# Fitting a minibinder to osmotically inducible protein C

This site on osmotically inducible protein C from Bacillaceae poses a mixed chemical problem. An exposed strand edge offers backbone hydrogen bonds, but around it hydrophobic groups sit among acidic, basic and polar ones. A 94-residue minibinder has to suit them all at once.

Target sequence: MNFTMNKNSFSTQLEYGELTISGDETEGFRPFQLLVSAVAVCSGSVFRQIIDKKRISYKDIHISTTVIRDQEQSNKITDITVHFQLIGMNTSEDTIKKVMELTKRNCPIVQSVKDSIRVEETFELIAE

Starting binder: GNVRIERIEFEFELEDENGEVLEADVELKIIERDGRRRAAIEIKLSDGIVVDMLNLPAPEDEEEIEEAVERAMAFVMRHKGMVRARRKRARRRQ

Computed backbone of the complex, before any changes:
Amino acid sequence: MNFTMNKNSFSTQLEYGELTISGDETEGFRPFQLLVSAVAVCSGSVFRQIIDKKRISYKDIHISTTVIRDQEQSNKITDITVHFQLIGMNTSEDTIKKVMELTKRNCPIVQSVKDSIRVEETFELIAE
Amino acid sequence: GNVRIERIEFEFELEDENGEVLEADVELKIIERDGRRRAAIEIKLSDGIVVDMLNLPAPEDEEEIEEAVERAMAFVMRHKGMVRARRKRARRRQ
Repeated sequence: MNFTMNKNSFSTQLEYGELTISGDETEGFRPFQLLVSAVAVCSGSVFRQIIDKKRISYKDIHISTTVIRDQEQSNKITDITVHFQLIGMNTSEDTIKKVMELTKRNCPIVQSVKDSIRVEETFELIAE
Repeated sequence: GNVRIERIEFEFELEDENGEVLEADVELKIIERDGRRRAAIEIKLSDGIVVDMLNLPAPEDEEEIEEAVERAMAFVMRHKGMVRARRKRARRRQ
């Protein structure tokens, strides 16, 4: 993977398209948000895959994140909470808790960062 | 792409059960990109902790702004063990 310097960003070409990264959110995607996105979408994809294998129906899955950083440690990310809004999901909360536990154990990105970043996964069931 | 950002700033003083104080600077960003509106909240605490809440629904009026900020402050209070919050300032910026 090669990155080209621009005036206020760095860019690379990936299979899906150009990725432009900058500390300035008007000039590109911010690095810390890309890391958080990787954690969140890895968890979301694993969760969805398990739910689909169990043939559990749902209307939608919305993911939001809360991120904690420590300015005294070079703005390192210390915590990421991945919150799932499960819209119209036809199963029990106990089943979702089990799937969440499996999701965390089976997400490569979460496993790769777990020794440096506390990752918590939470959910709520929403009637459609 | 084209982006517009509106910033609304708040200052809070948080207090634990022992009367110890933590100051919080809150910035609510309303981000419009390619006709889509989203929000983000950044909270800088006086102890050096920064909390970021990303990909939030964009508030449509002052009541929704207040609700979003209240939820954000409730999270911080739980995380830091605070029992009272007092708003010191609110300021809107373009």

All structures and binding effects here come from computer prediction, not laboratory experiment. Substituted residues belong to the binder, and the partners they contact belong to the target. Each variant is built on, and compared with, the best design so far.

## V3->L, I5->V, F75->Y

In the binder's first strand, V3 touches target T26 and I5 touches E25. Helical F75 rests on T66 and I68. Does this variant bind better or worse?

Result: Neither; predicted binding is about the same, and the starting design stays. L3 keeps T26, V5 loses E25, and Y75 keeps only T66. The lost contacts may be minor, or offset.

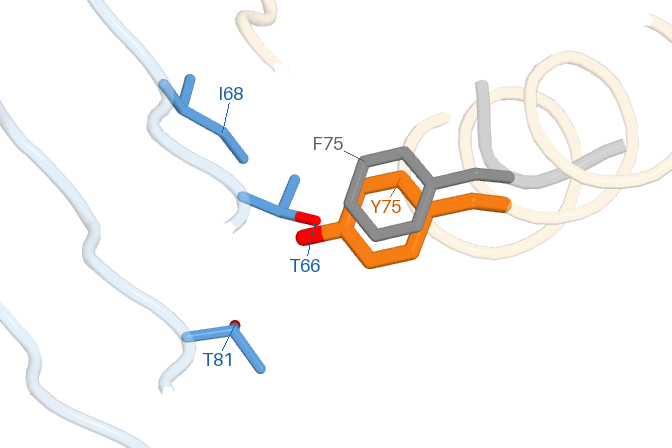
F75->Y near target T66, I68 and T81, with the old side chain gray, the new orange and the target blue. Only one of the repeated predictions is pictured each time, with dashes for its possible hydrogen bonds; the description keeps to bonds found in a majority of the models.

## I49->M, V50->I, L54->D

The binder's fourth strand pairs with the target's edge. There I49 touches target D70, while V50 bonds to R69's backbone and touches Q71. Loop residue L54 bonds to T65's backbone. Do these substitutions damage binding?

Result: They don't; predicted binding improves, and all three carry forward. M49 lies against I68, I50 adds packing on R69, and D54 trades its backbone bond for a hydrogen bond to Q33. Methionine plausibly gains a more suitable, hydrophobic neighbor, though any of the three could be responsible.

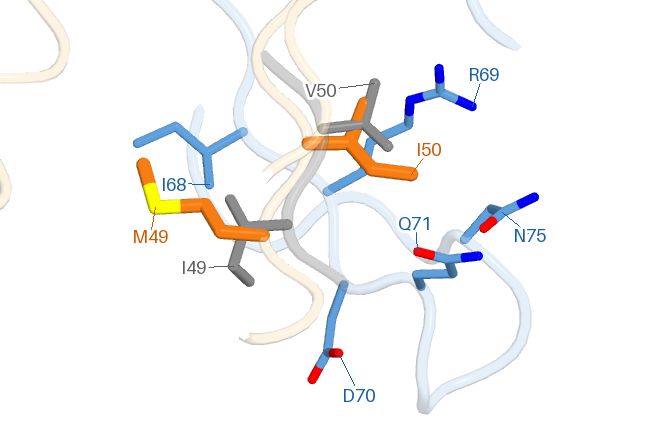
V50->I and I49->M along target I68, R69, D70 and Q71.

## E42->T, D52->Y, F75->L

E42, in strand three, and D52, in strand four, both form salt bridges with target R69. D52 also touches F32 and bonds to V67's backbone. F75 covers T66 and I68. What effect is expected?

Result: Binding is expected to fall sharply. Y52 keeps the backbone bond and packs against F32 and R69, but both salt bridges vanish, I50 stops packing on R69, and L75 only grazes T66. Packing seems a poor replacement for charge pairing here.

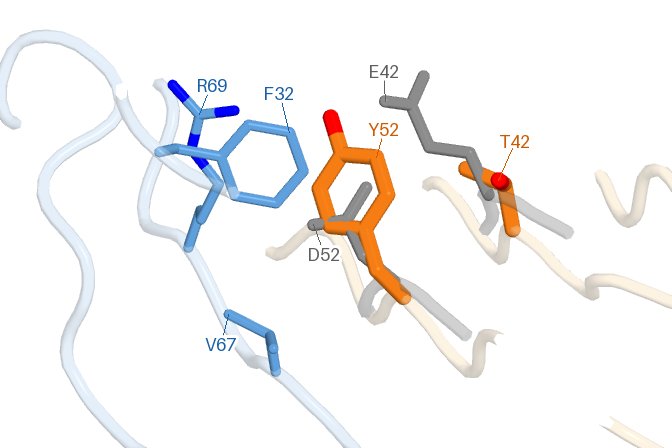
D52->Y and E42->T near target F32, V67 and R69.

## D47->E, I50->V, F75->L

Loop residue D47 brushes target E72, I50 packs against R69 and Q71, and F75 covers T66 and I68. Is this variant stronger or weaker?

Result: Weaker, in the prediction. E47 still brushes E72, but V50 loses Q71 and L75 has no stable contact. The smaller side chains probably leave surface uncovered.

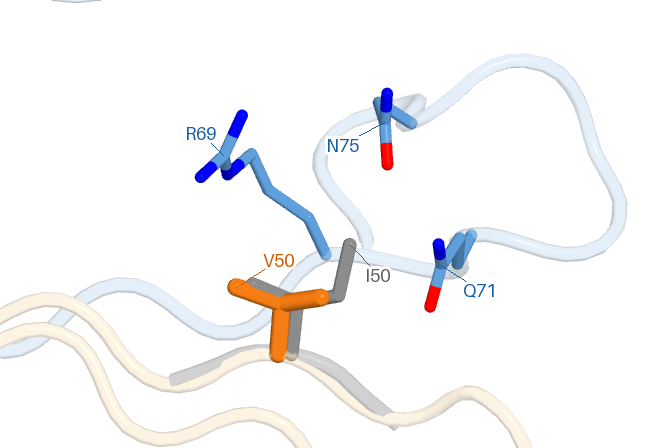
I50->V beside target R69, Q71 and N75.

## K29->R, D52->E, D54->Q

K29, in strand two, pairs with target E25 near the positive R30. D52 bridges to R69, and D54 bonds to Q33. Does binding suffer?

Result: It does, according to the model. R29 behaves like lysine, Q54 swaps Q33 for T65's backbone, and binder N55 gains a bond to I63's backbone. E52 reaches both R30 and R69, but E42 loses its bridge. The longer acid may displace its neighbor from R69.

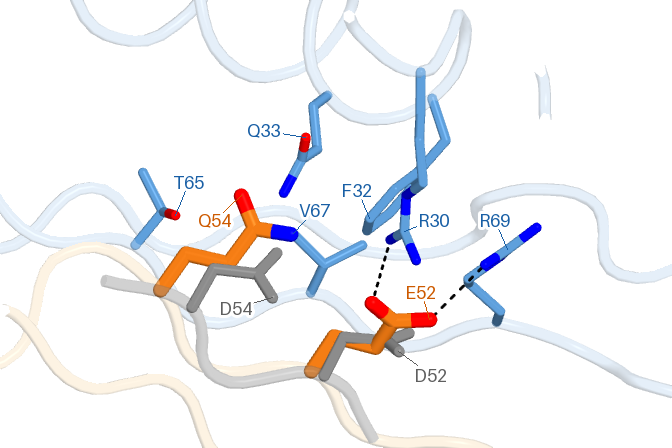
D52->E and D54->Q near target R30, Q33, T65 and R69.

## I5->D, R7->K, M53->D

I5 touches target E25, R7 now only skims it, and M53, in strand four, rests on T66. What should happen to binding?

Result: It is expected to diminish. D5 and K7 make no lasting contact, and D53 hardly reaches T65 and T66. Short, charged aspartates likely replace hydrophobic packing poorly, especially near acidic E25.

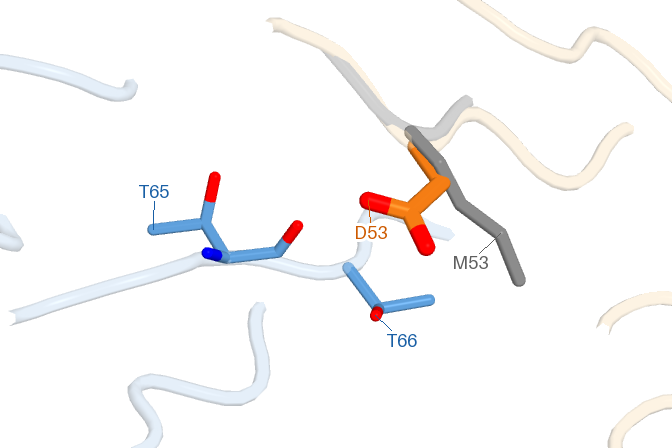
M53->D beside target T65 and T66.

## R7->E, E42->K

R7 skims target E25, and E42 pairs with R69. Is binding better or worse with both charges reversed?

Result: Predicted binding is worse. E7 has no stable partner, while K42 puts a positive charge beside R69, probably turning attraction into repulsion.

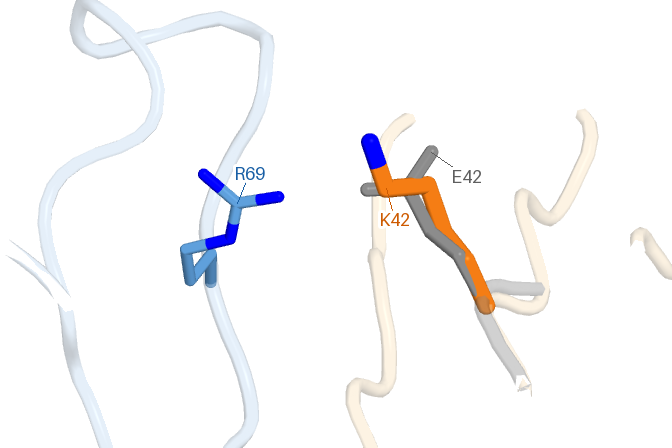
E42->K beside target R69.

## I31->L, A40->S, F75->W

I31 and A40, in strands two and three, have no consistent target contact. F75 covers target T66 and I68. Do these substitutions harm binding?

Result: They don't; modelled binding improves, and all three are kept. L31 grazes E25, S40 stays clear, and W75 retains both partners. Its broader ring may cover them more fully, though the contacts change too little to assign credit.

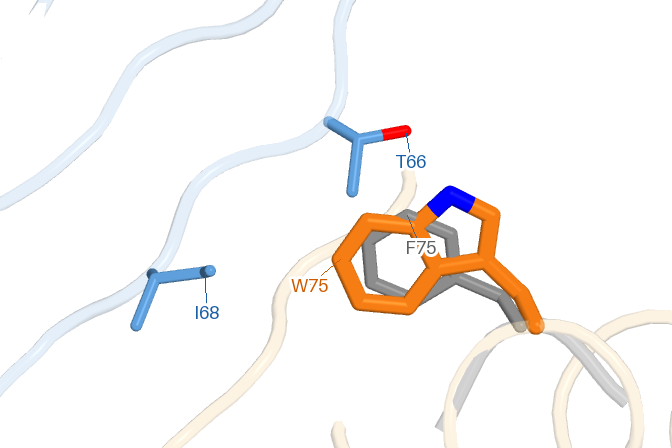
F75->W against target T66 and I68.

## M53->F, N55->G

M53 rests on target T66, while loop residue N55 has no regular partner. What is the expected effect?

Result: Binding is expected to strengthen, and both substitutions carry forward. F53 stays on T66, and G55 makes no contact. Elsewhere I5 packs on T26 and L31 on E25, K29 leaves the vicinity of R30, and R33 loses a bond to E25's backbone. The ring or the more flexible loop may let the binder settle differently.

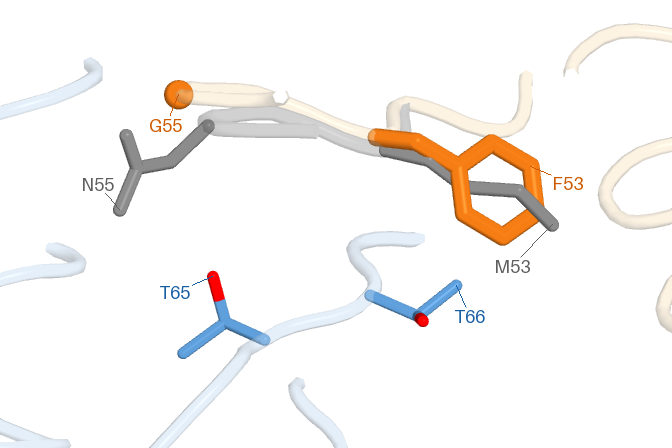
M53->F and N55->G near target T65 and T66.

## L31->W, E42->L, G48->P

L31 touches target E25, E42 pairs with R69, and G48, in strand four, bonds to Q71's backbone. Does this variant bind better or worse?

Result: Far worse, in the prediction. P48 keeps the bond and adds E72, and D54 gains a bridge to R30. However, W31 loses E25, I5 leaves T26, and L42 cannot pair with R69. These losses, perhaps with strain from proline, seem to dominate.

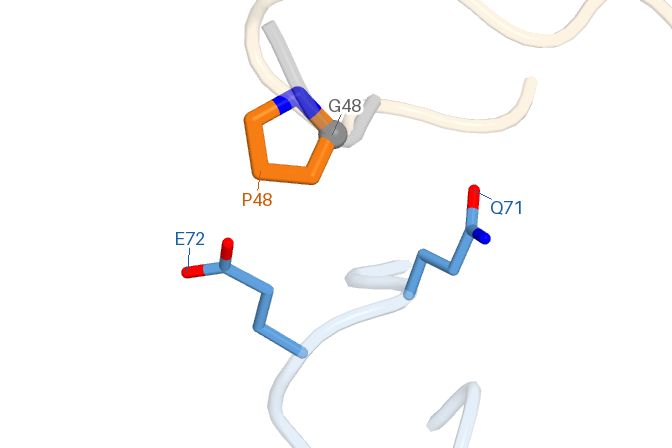
G48->P beside target Q71 and E72.

## R4->K, N18->D

Neither R4, in strand one, nor N18, in a loop, regularly contacts the target. Does replacing them damage binding?

Result: It doesn't; computed binding is stable, and the best design so far stands. Both replacements also stay clear of the target, which likely explains it.

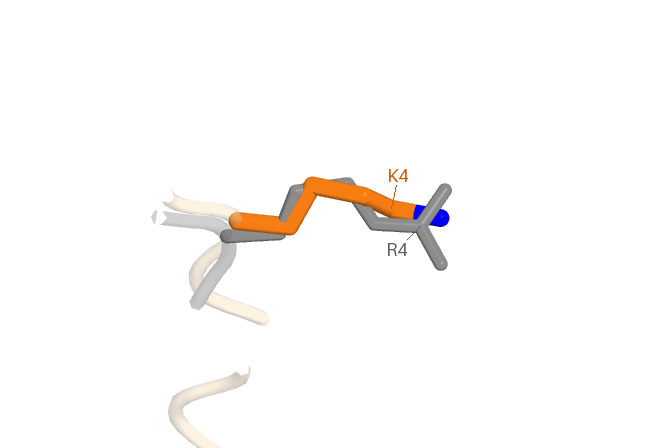
R4->K, with no target residue near enough to draw.

## L31->Q, M49->V, F53->Y

L31, M49 and F53 rest on target E25, I68 and T66, respectively. What effect should we expect?

Result: Binding is expected to weaken. Y53 holds T66, but Q31 only brushes E25, V49 hardly reaches I68 and R69, and I5 leaves T26. Looser packing is a plausible cause.

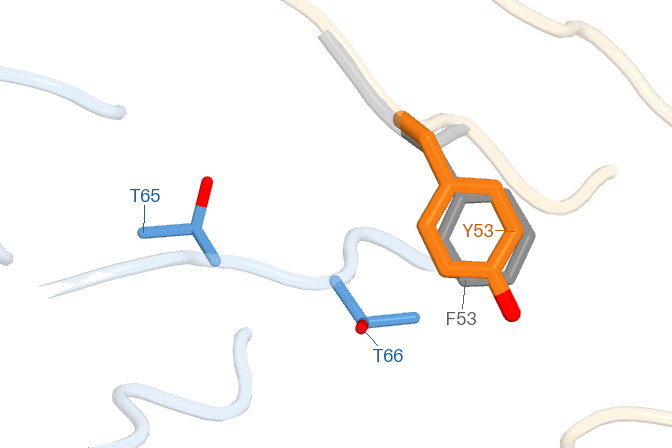
F53->Y beside target T65 and T66.

## L31->Y, E42->L

L31 packs against target E25, and E42 bridges to R69. Does binding rise or fall?

Result: It is predicted to fall. Y31 keeps the packing and adds a hydrogen bond to E25, but L42 merely skims R69 and I5 loses T26. The new bond apparently cannot repay those losses.

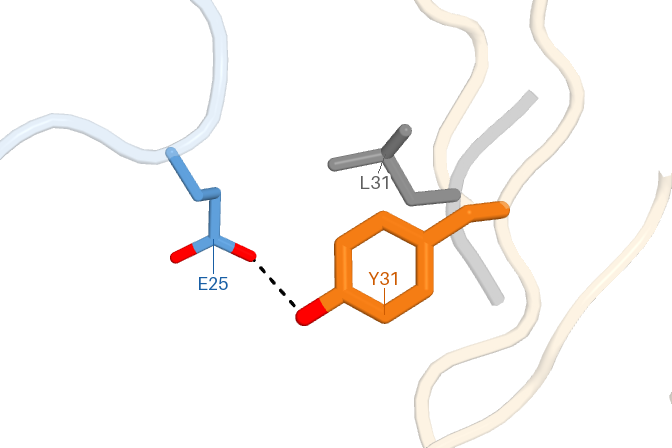
L31->Y beside target E25.

## L31->Y, I50->F, D52->E

L31 touches target E25, I50 packs on R69 and Q71, and D52 pairs with R69 while bonding to V67's backbone. Is binding harmed?

Result: It is; predicted binding suffers badly. Y31 bonds to E25, F50 adds N75, and E52 bridges to R30 and R69. Yet the V67 bond disappears, E42 loses R69, and F53 leaves T66. The larger residues may disturb the strand pairing.

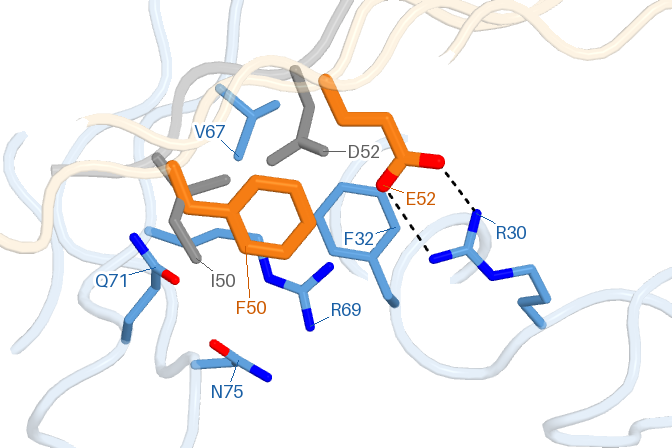
I50->F and D52->E near target R30, V67, R69 and N75.

## V51->A, D52->G

V51, in strand four, lightly touches target T66, V67 and I68. D52 engages F32, V67 and R69. What is the likely effect?

Result: Binding is expected to diminish. A51 only grazes V67. G52 keeps the backbone bond but loses F32 and R69, suggesting that backbone pairing needs side-chain support.

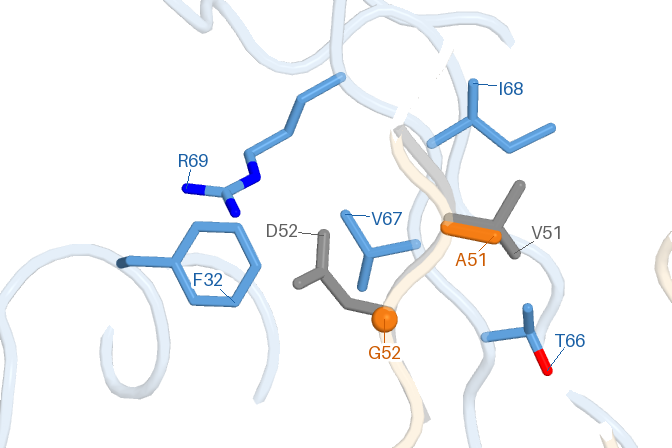
D52->G and V51->A near target F32, V67 and R69.

## R33->W, I50->D, V51->R

R33, in strand two, now bonds to target T26's backbone. I50 packs on R69 and Q71, and V51 skims T66 through I68. Is this variant better or worse?

Result: Far worse, as modelled. No reliable bound arrangement emerges, so contacts cannot explain it. Two new charges in the pairing strand may be disruptive.

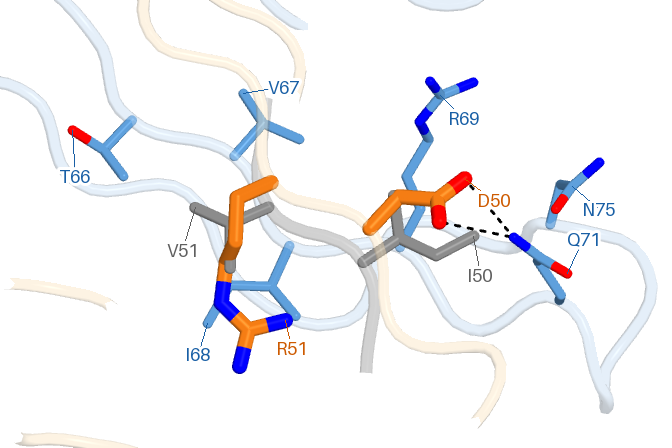
I50->D and V51->R near target T66 through R69.

## E42->D, V51->I, H79->M

E42 pairs with target R69, V51 skims T66 through I68, and helical H79 rests on I68. Do these substitutions hurt binding?

Result: They do; predicted binding drops. I51 and M79 keep similar contacts, but D42 loses R69, and K29 again lies near R30. Aspartate has the same charge but probably lacks the reach.

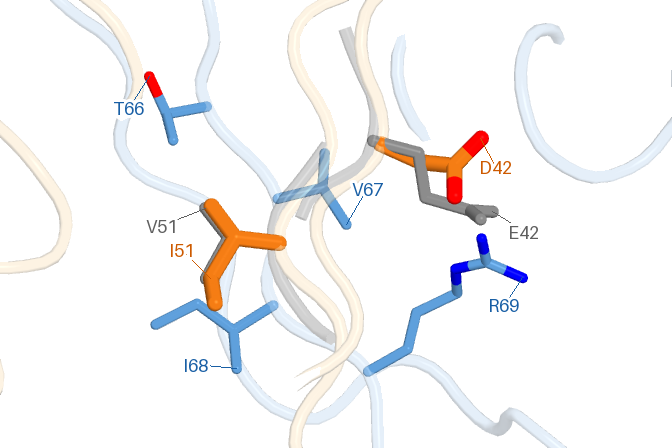
V51->I and E42->D near target T66 through R69.

## K29->A, G48->K, F53->I

K29 pairs with target E25, G48 bonds to Q71's backbone, and F53 rests on T66. What change is expected?

Result: Essentially none is expected, so the best design so far stays. A29 loses its bridge and I53 only brushes T65 and T66. K48 keeps the bond and packs on Q71 and E72, while R7 bridges to E25 and D54 to R30. Gains and losses may cancel.

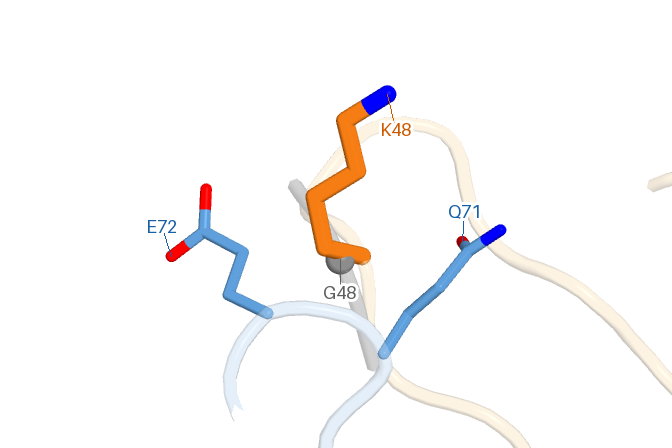
G48->K beside target Q71 and E72.

## What this target wants from a binder

The best design overall combines I31->L, A40->S, I49->M, V50->I, M53->F, L54->D, N55->G and F75->W. It is predicted to bind far better than the start, with a confidently modelled interface.

Final binder: GNVRIERIEFEFELEDENGEVLEADVELKILERDGRRRASIEIKLSDGMIVDFDGLPAPEDEEEIEEAVERAMAWVMRHKGMVRARRKRARRRQ

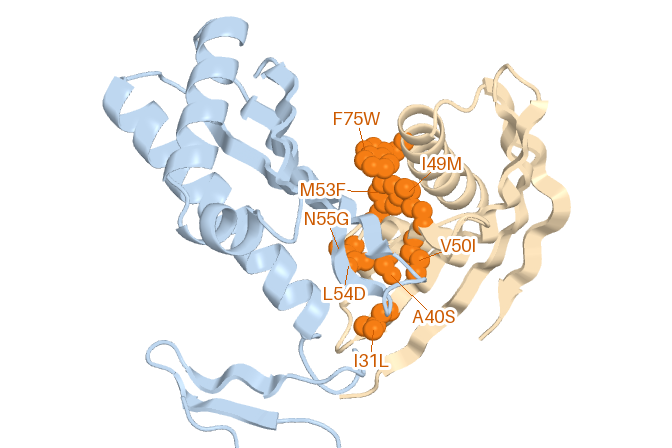
The final complex, with the target pale blue, the binder pale orange and side chains that differ from the start as orange spheres.

The predictions favor a strand whose positions 48, 50 and 52 bond to the backbone of target Q71, R69 and V67. They also favor two acids at target R69: a long glutamate at binder 42 and a short aspartate at 52. Every variant altering either fares worse, although each carries other substitutions too.

Around that core, the favored design covers target T66 and I68 with M49, F53, W75 and H79, and fits I50 against R69 and Q71. Binder D54 supplies a polar partner for Q33. At the target's E25 and T26 loop, V3, I5 and L31 provide moderate hydrophobic bulk and R33 a hydrogen bond, while K29's salt bridge appears replaceable.

The predictions discourage a positive charge at binder 42, charges at 50 and 51 together, aspartate at 5 and 53 together, and leucine at 75. They also count against bulkier residues at 31 or 50 that gain a contact in variants where established ones are lost.